# Binding a helix and loop site on an Ilumatobacter protein

How does a binder grip a surface with few large hydrophobic side chains? This site, on the pyridoxamine 5'-phosphate oxidase putative domain-containing protein from Ilumatobacter, offers mostly small residues, exposed backbone and scattered charges.

Target sequence: MHMSIPVAIDALEAKTQEYDYAYLLTVNDDQTPKIVAVRPVWDGATITIDEGGRSARNSAARSTVTISYPPLDPTGYTLIIDGTASVDTAGEAVTISVAPTGAVLHRPAPAGFEAAADGCGHDCAPIDS

Starting minibinder, 77 residues: GLSDLSDYEMNKLEIIAINASEQVKKKYGKEFFSGNEEDDKKSKKIFLKLADKAGLKFDDSNFEEVKEFSKEFAKQV

Computed backbone of the complex, before any changes:
Amino acid sequence: MHMSIPVAIDALEAKTQEYDYAYLLTVNDDQTPKIVAVRPVWDGATITIDEGGRSARNSAARSTVTISYPPLDPTGYTLIIDGTASVDTAGEAVTISVAPTGAVLHRPAPAGFEAAADGCGHDCAPIDS
Amino acid sequence: GLSDLSDYEMNKLEIIAINASEQVKKKYGKEFFSGNEEDDKKSKKIFLKLADKAGLKFDDSNFEEVKEFSKEFAKQV
């Protein structure tokens, strides 16, 4: 059994190399979620995404965003990175730059898992001792 | 006018409006295009600097339309 496992910010670049692609999650003007598949690239301490359109507008207006890397293996962990975005319009592509503020590894409970009486059905660690 | 901008250029304009609004607020503590003459000169300077960097050119013939769009758009976000 596993809980959400924190990942140190300085370990993120290496950790993201274990993944193929990600989703960028942003918040629309009407407060609804928007998700787009992306292939982020590290530039120093920030994660850059060449993505225009609504995702870029959202990121400029509401800078708190999330990048979610789905696992390659169905039993693996999703890497979830929260961060603060800024958007640059000077280049040929519109670029979203995300400064990470926190990250976790997370997965749903394995198939066939039954929630304990206390209702925990997600990546909850058993209480030892 | 604004109808002549591609979807790509319009997307940049939207982002520029947001970024300019934030810069005006941070640098001067003022509302973006408030209607006050001095404040609007500052807003215009910041806005046009960002637009120029993005490859968007606005002259006197279309600036009023662009200003009104950008002002209203920035209010919503």

All structures and binding outcomes here are computed predictions, not measurements.

The binder lays its first helix across a target helix carrying R57, A60 and A61, and a strand and loop running from V87 to V94. Its other two helices add flanking contacts. Every swap is in the binder, and each mutant is made from, and compared with, the best design so far.

## The first helix and the target's loops

Problem: Do E to M at position 22 and A to I at position 54 reduce the binder's affinity for the target?

Solution: Yes, predicted affinity falls sharply, and no reliable bound pose emerges. Originally, binder E22 has no steady partner, while A54 rests against target T89. The branched isoleucine may crowd that loop, but this mutant cannot separate the swaps.

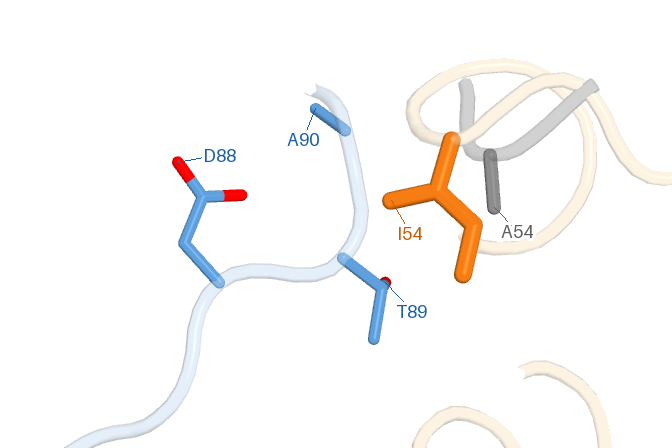
A to I at position 54, overlaid on the earlier pose, with the old side chain gray, the new one orange and target D88, T89 and A90 blue. In every panel, a dashed line is a polar contact in that particular model; the description keeps to bonds found in a majority of the models.

Problem: Does A to R at position 54 cost us anything in binding?

Solution: Yes, much of the predicted binding is lost. Alanine's methyl group sits against target T89, whereas with arginine the binder cannot be placed with confidence. A long, charged side chain probably finds no room there.

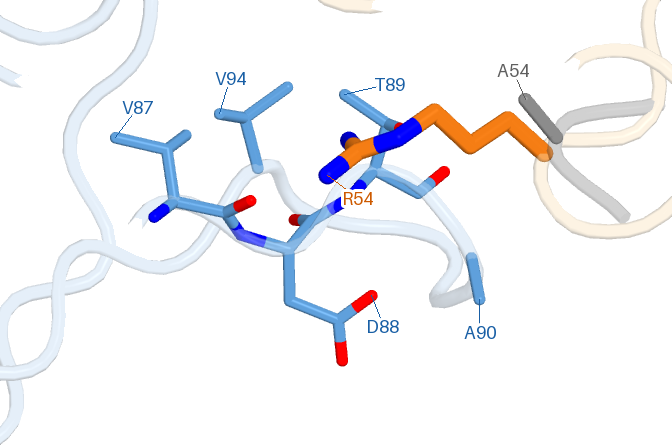
A to R at position 54, overlaid on the earlier pose near target D88, T89 and A90.

Problem: Is the mutant with N to Q at position 11 and I to Y at position 15 an improvement over the best design so far?

Solution: No, it is predicted to be a long step backward, with no dependable pose. Binder N11 normally hydrogen bonds to the backbone of target G53, and I15 nestles among target A56, V87 and T89. Both replacements are larger, so either could spoil the fit.

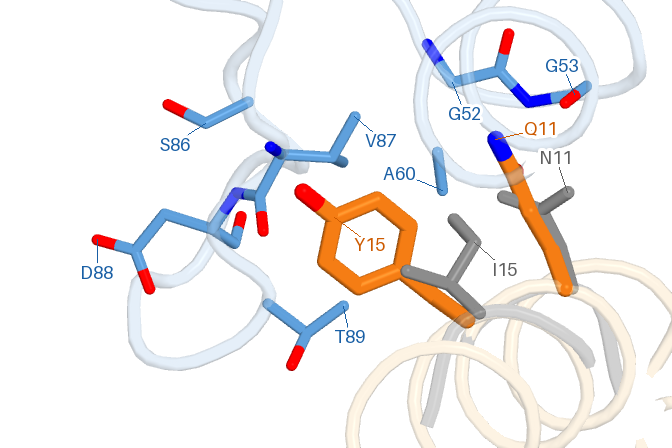
N to Q at position 11 and I to Y at position 15, overlaid on the earlier pose near target G53, V87 and T89.

Problem: Does K to Y at position 12 reduce affinity?

Solution: Yes, computed affinity drops steeply, and the binder's placement becomes uncertain. Binder K12 lies along target T89 and V94 and hydrogen bonds to the backbone of T89 and G91. A rigid ring probably cannot imitate lysine's flexible stem and amino tip.

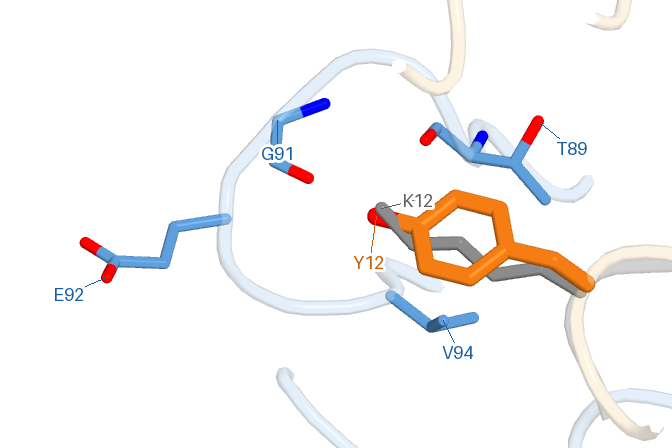
K to Y at position 12, overlaid on the earlier pose near target T89, G91 and V94.

Problem: Do N to Y at position 11 and F to L at position 73 cost any binding?

Solution: Yes, binding is lost in the model. Binder Y11 touches target G53, R54 and R57 but lacks asparagine's backbone hydrogen bond. Binder L73 only grazes target R57, where phenylalanine had packed. Either change could be responsible.

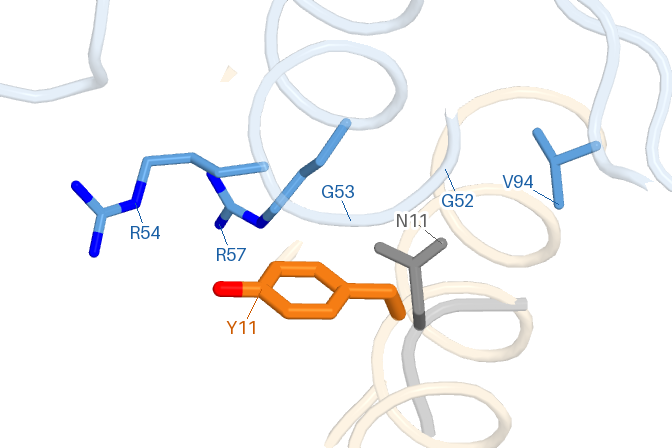
N to Y at position 11, with target G53, R54 and R57.

Problem: Is K to W at position 53 an improvement for binding?

Solution: No, it is a large predicted setback. Binder K53 merely brushes target A90, yet tryptophan leaves the complex without a trustworthy arrangement. So light a contact does not explain the loss.

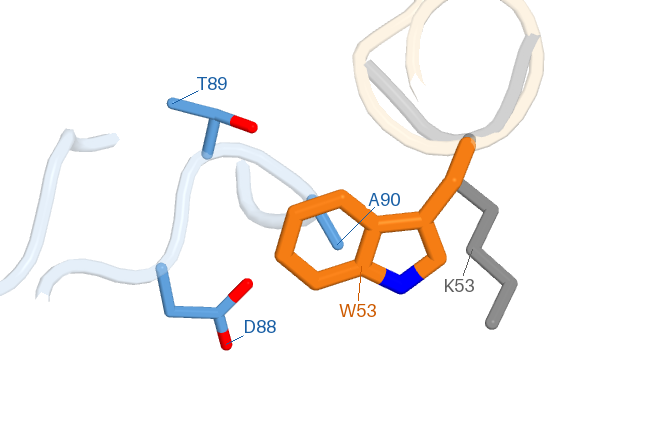
K to W at position 53, overlaid on the earlier pose near target D88, T89 and A90.

## Along the first helix and its flanks

Problem: Does S to A at position 21 reduce the binder's affinity?

Solution: Yes, modelled affinity seems to decrease, although neither residue steadily touches the target. Elsewhere, binder Q76 gains a hydrogen bond to target R62, but binder N11 loses its bond to target G53, and binder V77 leaves target A61. The effect is presumably indirect.

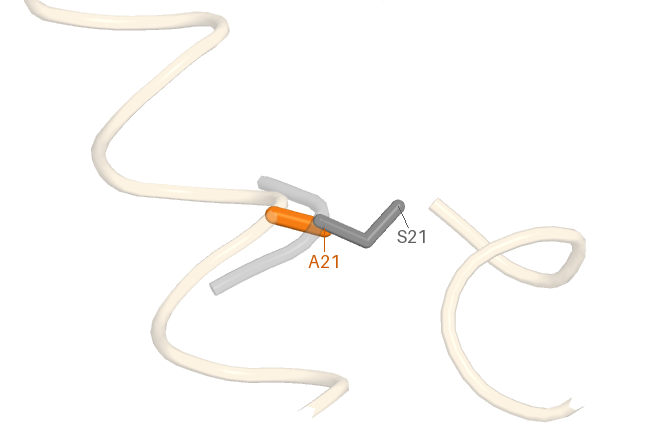
S to A at position 21, with no target residue close enough to draw.

Problem: Do E to R at position 14 and S to A at position 21 cost us any binding?

Solution: Yes, the predicted cost is heavy, and no convincing pose remains. Binder E14 had packed against target R57 and formed a salt bridge with it. Since the position 21 swap alone does less harm, the extra loss probably comes from setting two positive charges face to face.

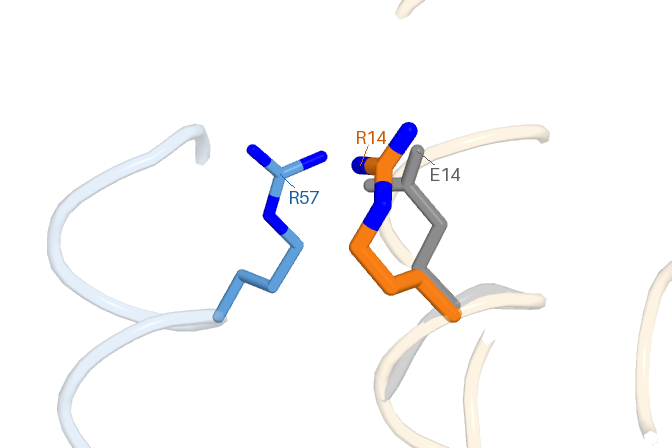
E to R at position 14, overlaid on the earlier pose beside target R57.

Problem: Does N to T at position 11 improve on the best design so far?

Solution: No, it is a step backward in predicted binding. Threonine still touches target G53 but drops the backbone hydrogen bond. Its hydroxyl probably cannot reach as far as asparagine's amide.

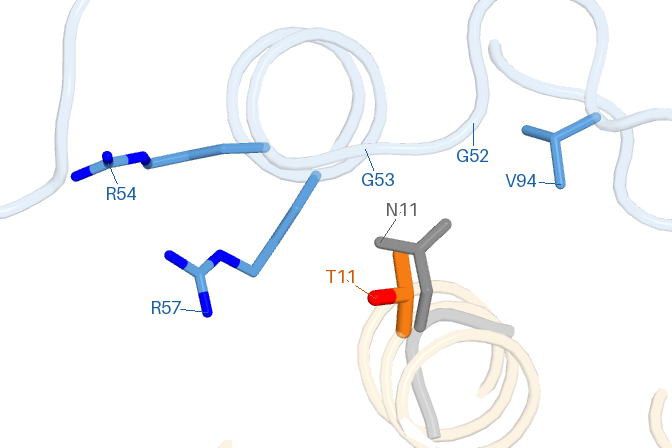
N to T at position 11, with target G52, G53 and R54.

Problem: Do E to D at position 22 and A to L at position 54 reduce affinity?

Solution: Yes, expected affinity falls greatly, and the bound arrangement is unresolved. One swap shortens a side chain with no steady target contact, while the other adds bulk against target T89. Crowding seems the likelier cause, though this pair does not isolate it.

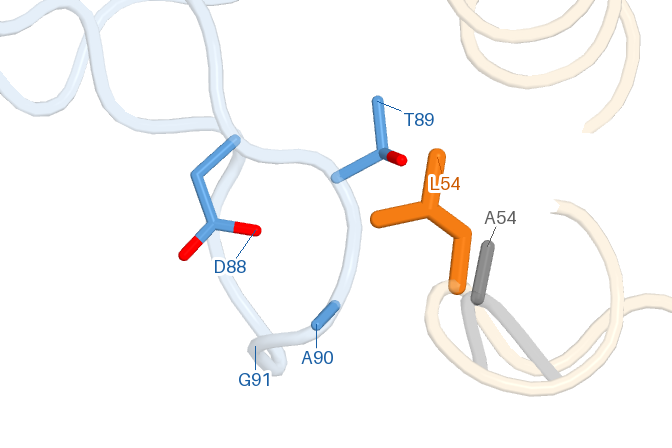
A to L at position 54, overlaid on the earlier pose near target T89, A90 and G91.

Problem: Do N to L at position 11 and F to W at position 73 cost anything in binding?

Solution: Yes, computed binding suffers badly, with no reliable placement. Leucine lacks the amide that bonds to target G53, and tryptophan enlarges the ring beside target R57. Either or both may matter.

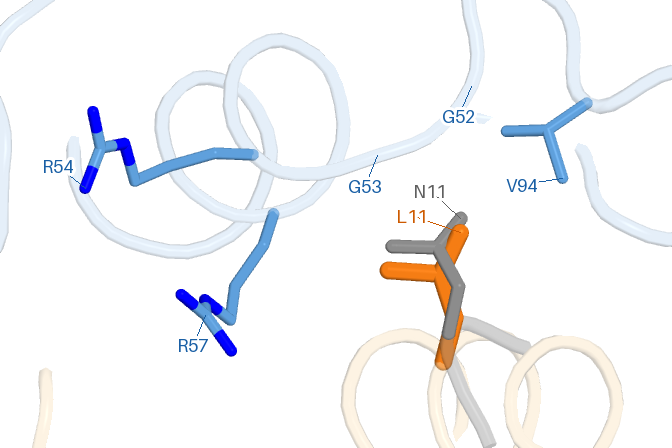
N to L at position 11, with target G53, R57 and V94.

Problem: Is N to L at position 11, by itself, an improvement?

Solution: No, predicted binding is weaker. Leucine lies against target G52 and G53 without the hydrogen bond, a loss it shares with tyrosine and threonine. The setback is smaller than the previous mutant's, suggesting that binder W73 adds harm there.

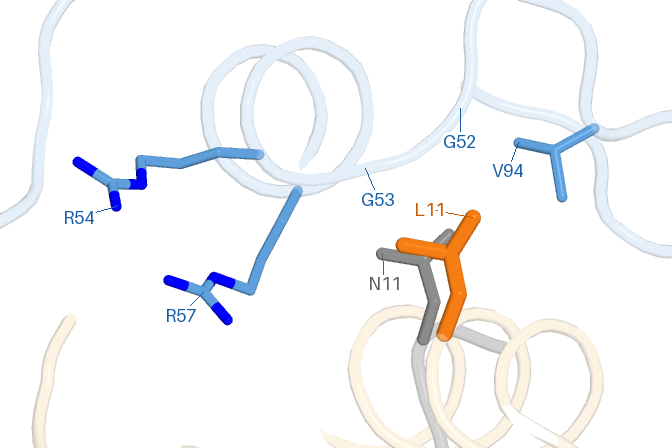
N to L at position 11, with target G52, G53 and R54.

## Around target E92, R57 and T89

Problem: Does Y to K at position 8 reduce the binder's affinity?

Solution: No, predicted affinity increases. Lysine keeps tyrosine's hydrogen bond to the backbone of target E92 and adds a salt bridge to its side chain. The opposite charges plausibly explain the gain, and this mutant becomes the best design so far.

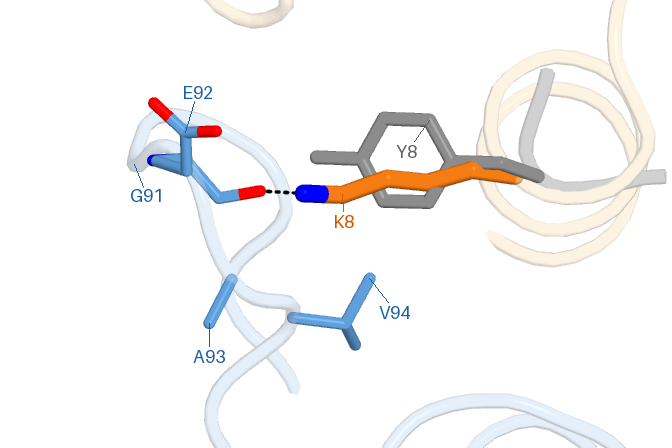
Y to K at position 8, with target G91, E92 and A93.

Problem: Does F to L at position 73 cost us any binding?

Solution: No, it gains binding in the model and is carried forward with binder K8. Leucine rests against target R57 as phenylalanine did, while binder E14 stops packing there but keeps its salt bridge. These contacts do not explain the gain. It does suggest that binder Y11 was the liability when paired with this swap earlier, although position 8 now differs.

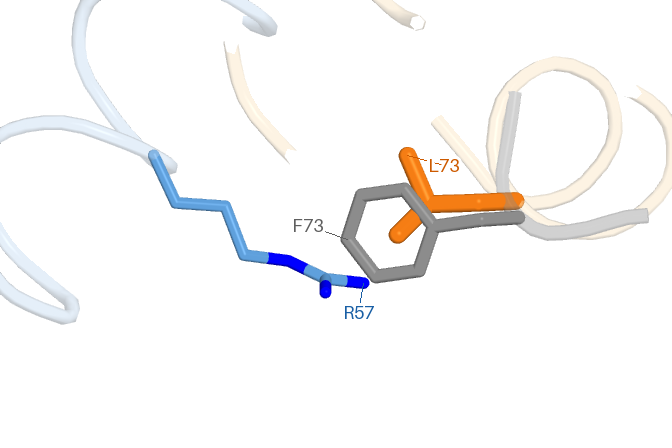
F to L at position 73, beside target R57.

Problem: Is A to L at position 54 an improvement over the best design so far?

Solution: No, predicted binding is far weaker. Alanine's contact with target T89 gives way to a complex with no settled pose. Leucine is the only change this time, which supports the idea of a narrow gap.

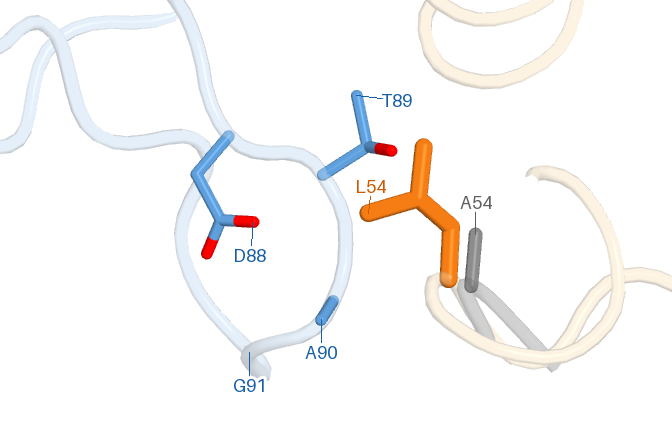
A to L at position 54, overlaid on the earlier pose near target D88, T89 and A90.

Problem: Do E to D at position 14 and I to M at position 18 reduce affinity?

Solution: Yes, computed affinity decreases sharply. Binder D14 keeps the salt bridge and packs against target R57, while binder M18 abandons target A60 and A61 for R57. Binder K8 loses its hydrogen bond to target E92, binder K12 leaves target V94, and binder N11 shifts its packing from target G53 to G52. A new hydrogen bond from the backbone of binder L73 to target R57 apparently fails to compensate. Neither swap can be blamed alone.

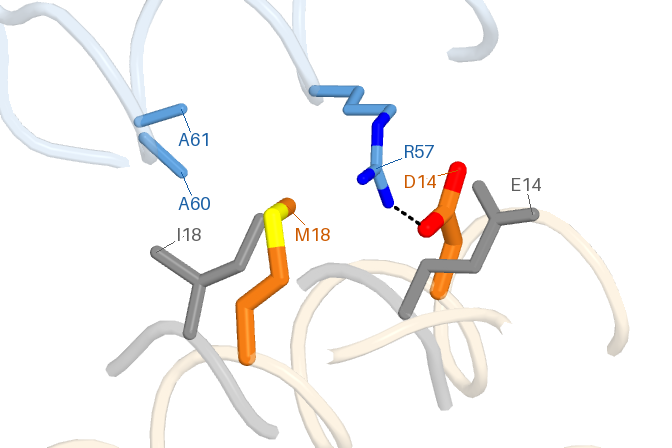
E to D at position 14 and I to M at position 18, with target R57, A60 and A61.

Problem: Does A to Y at position 54 cost anything in binding?

Solution: Yes, the predicted loss is severe. With a ring replacing the methyl group against target T89, no credible pose is found. Charged, aliphatic and aromatic replacements have all fared badly here, pointing to size as the shared difficulty.

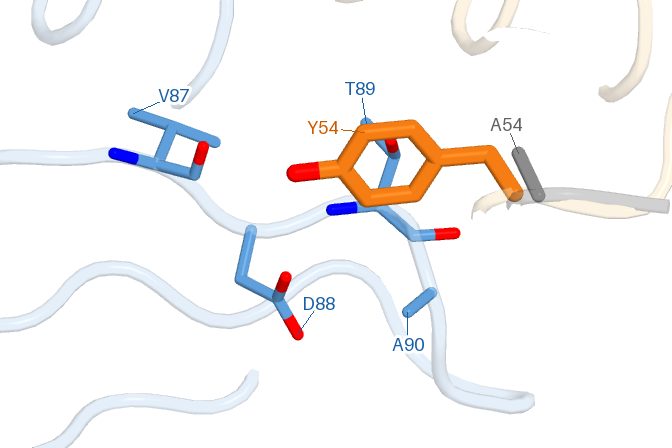
A to Y at position 54, overlaid on the earlier pose near target V87, T89 and A90.

## The target helix at A60 and A61

Problem: Is the mutant with E to K at position 22 and L to I at position 73 an improvement?

Solution: Yes, predicted binding improves, and both swaps are kept. Where glutamate had no steady partner, binder K22 hydrogen bonds to the backbone of target A60 and A61 and leans on A61. Lysine generally suits the free carbonyls at the end of a helix. Binder I73 makes only glancing contact with target R57, where leucine had packed, and binder Q76 gains a hydrogen bond to that arginine. The credit cannot be divided between the swaps.

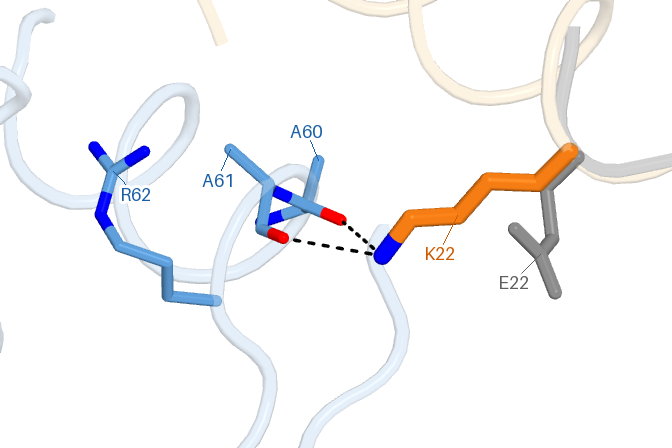
E to K at position 22, with target A60, A61 and R62.

Problem: Does I to L at position 18 reduce the binder's affinity?

Solution: Yes, modelled affinity decreases. Leucine still covers target A60 and A61, and binder I15 gains contact with target R57, but binder K22 loses both its hydrogen bond and its packing with target A61. The different branching may disturb how this neighbour sits.

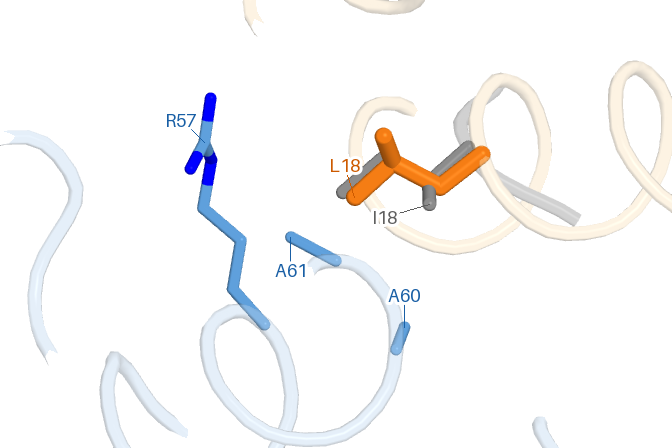
I to L at position 18, with target R57, A60 and A61.

## The whole interface

The best design overall carries Y to K at position 8, E to K at position 22 and F to I at position 73, by way of leucine. It is predicted to bind far better than the start, with a confidently modelled interface.

Final sequence: GLSDLSDKEMNKLEIIAINASKQVKKKYGKEFFSGNEEDDKKSKKIFLKLADKAGLKFDDSNFEEVKEFSKEIAKQV

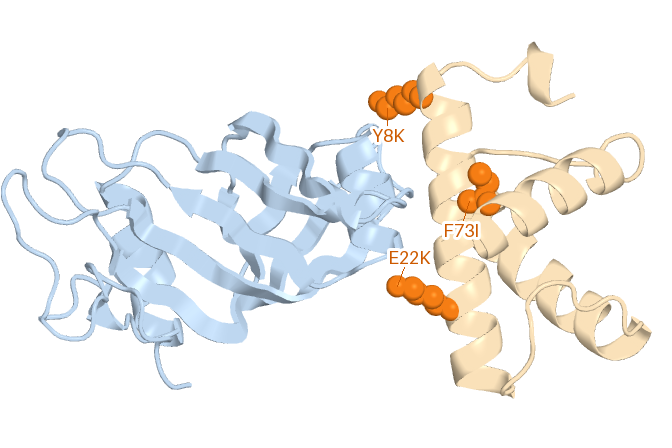
The final complex, with the target pale blue, the binder pale orange and side chains that differ from the start as orange spheres.

What does this target want from a binder? The predictions favor a helix whose polar side chains reach exposed target backbone. Lysines at binder positions 8, 12 and 22 bond to target E92, to T89 and G91, and to A60 and A61, respectively, although the salt bridge from position 8 is absent in the final model. Asparagines at positions 11 and 19 bond to target G53 and V87.

Between these, binder isoleucines 15, 16 and 18 cover the target's small side chains, while binder E14 and Q76 engage target R57 and binder V77 rests on target A61. The predictions prefer alanine at position 54 and an aliphatic residue to a ring at 73. They disfavor bulk at 54, tryptophan at 53, tyrosine at 12, a positive charge facing target R57, and even modest swaps of binder N11, I18 or S21.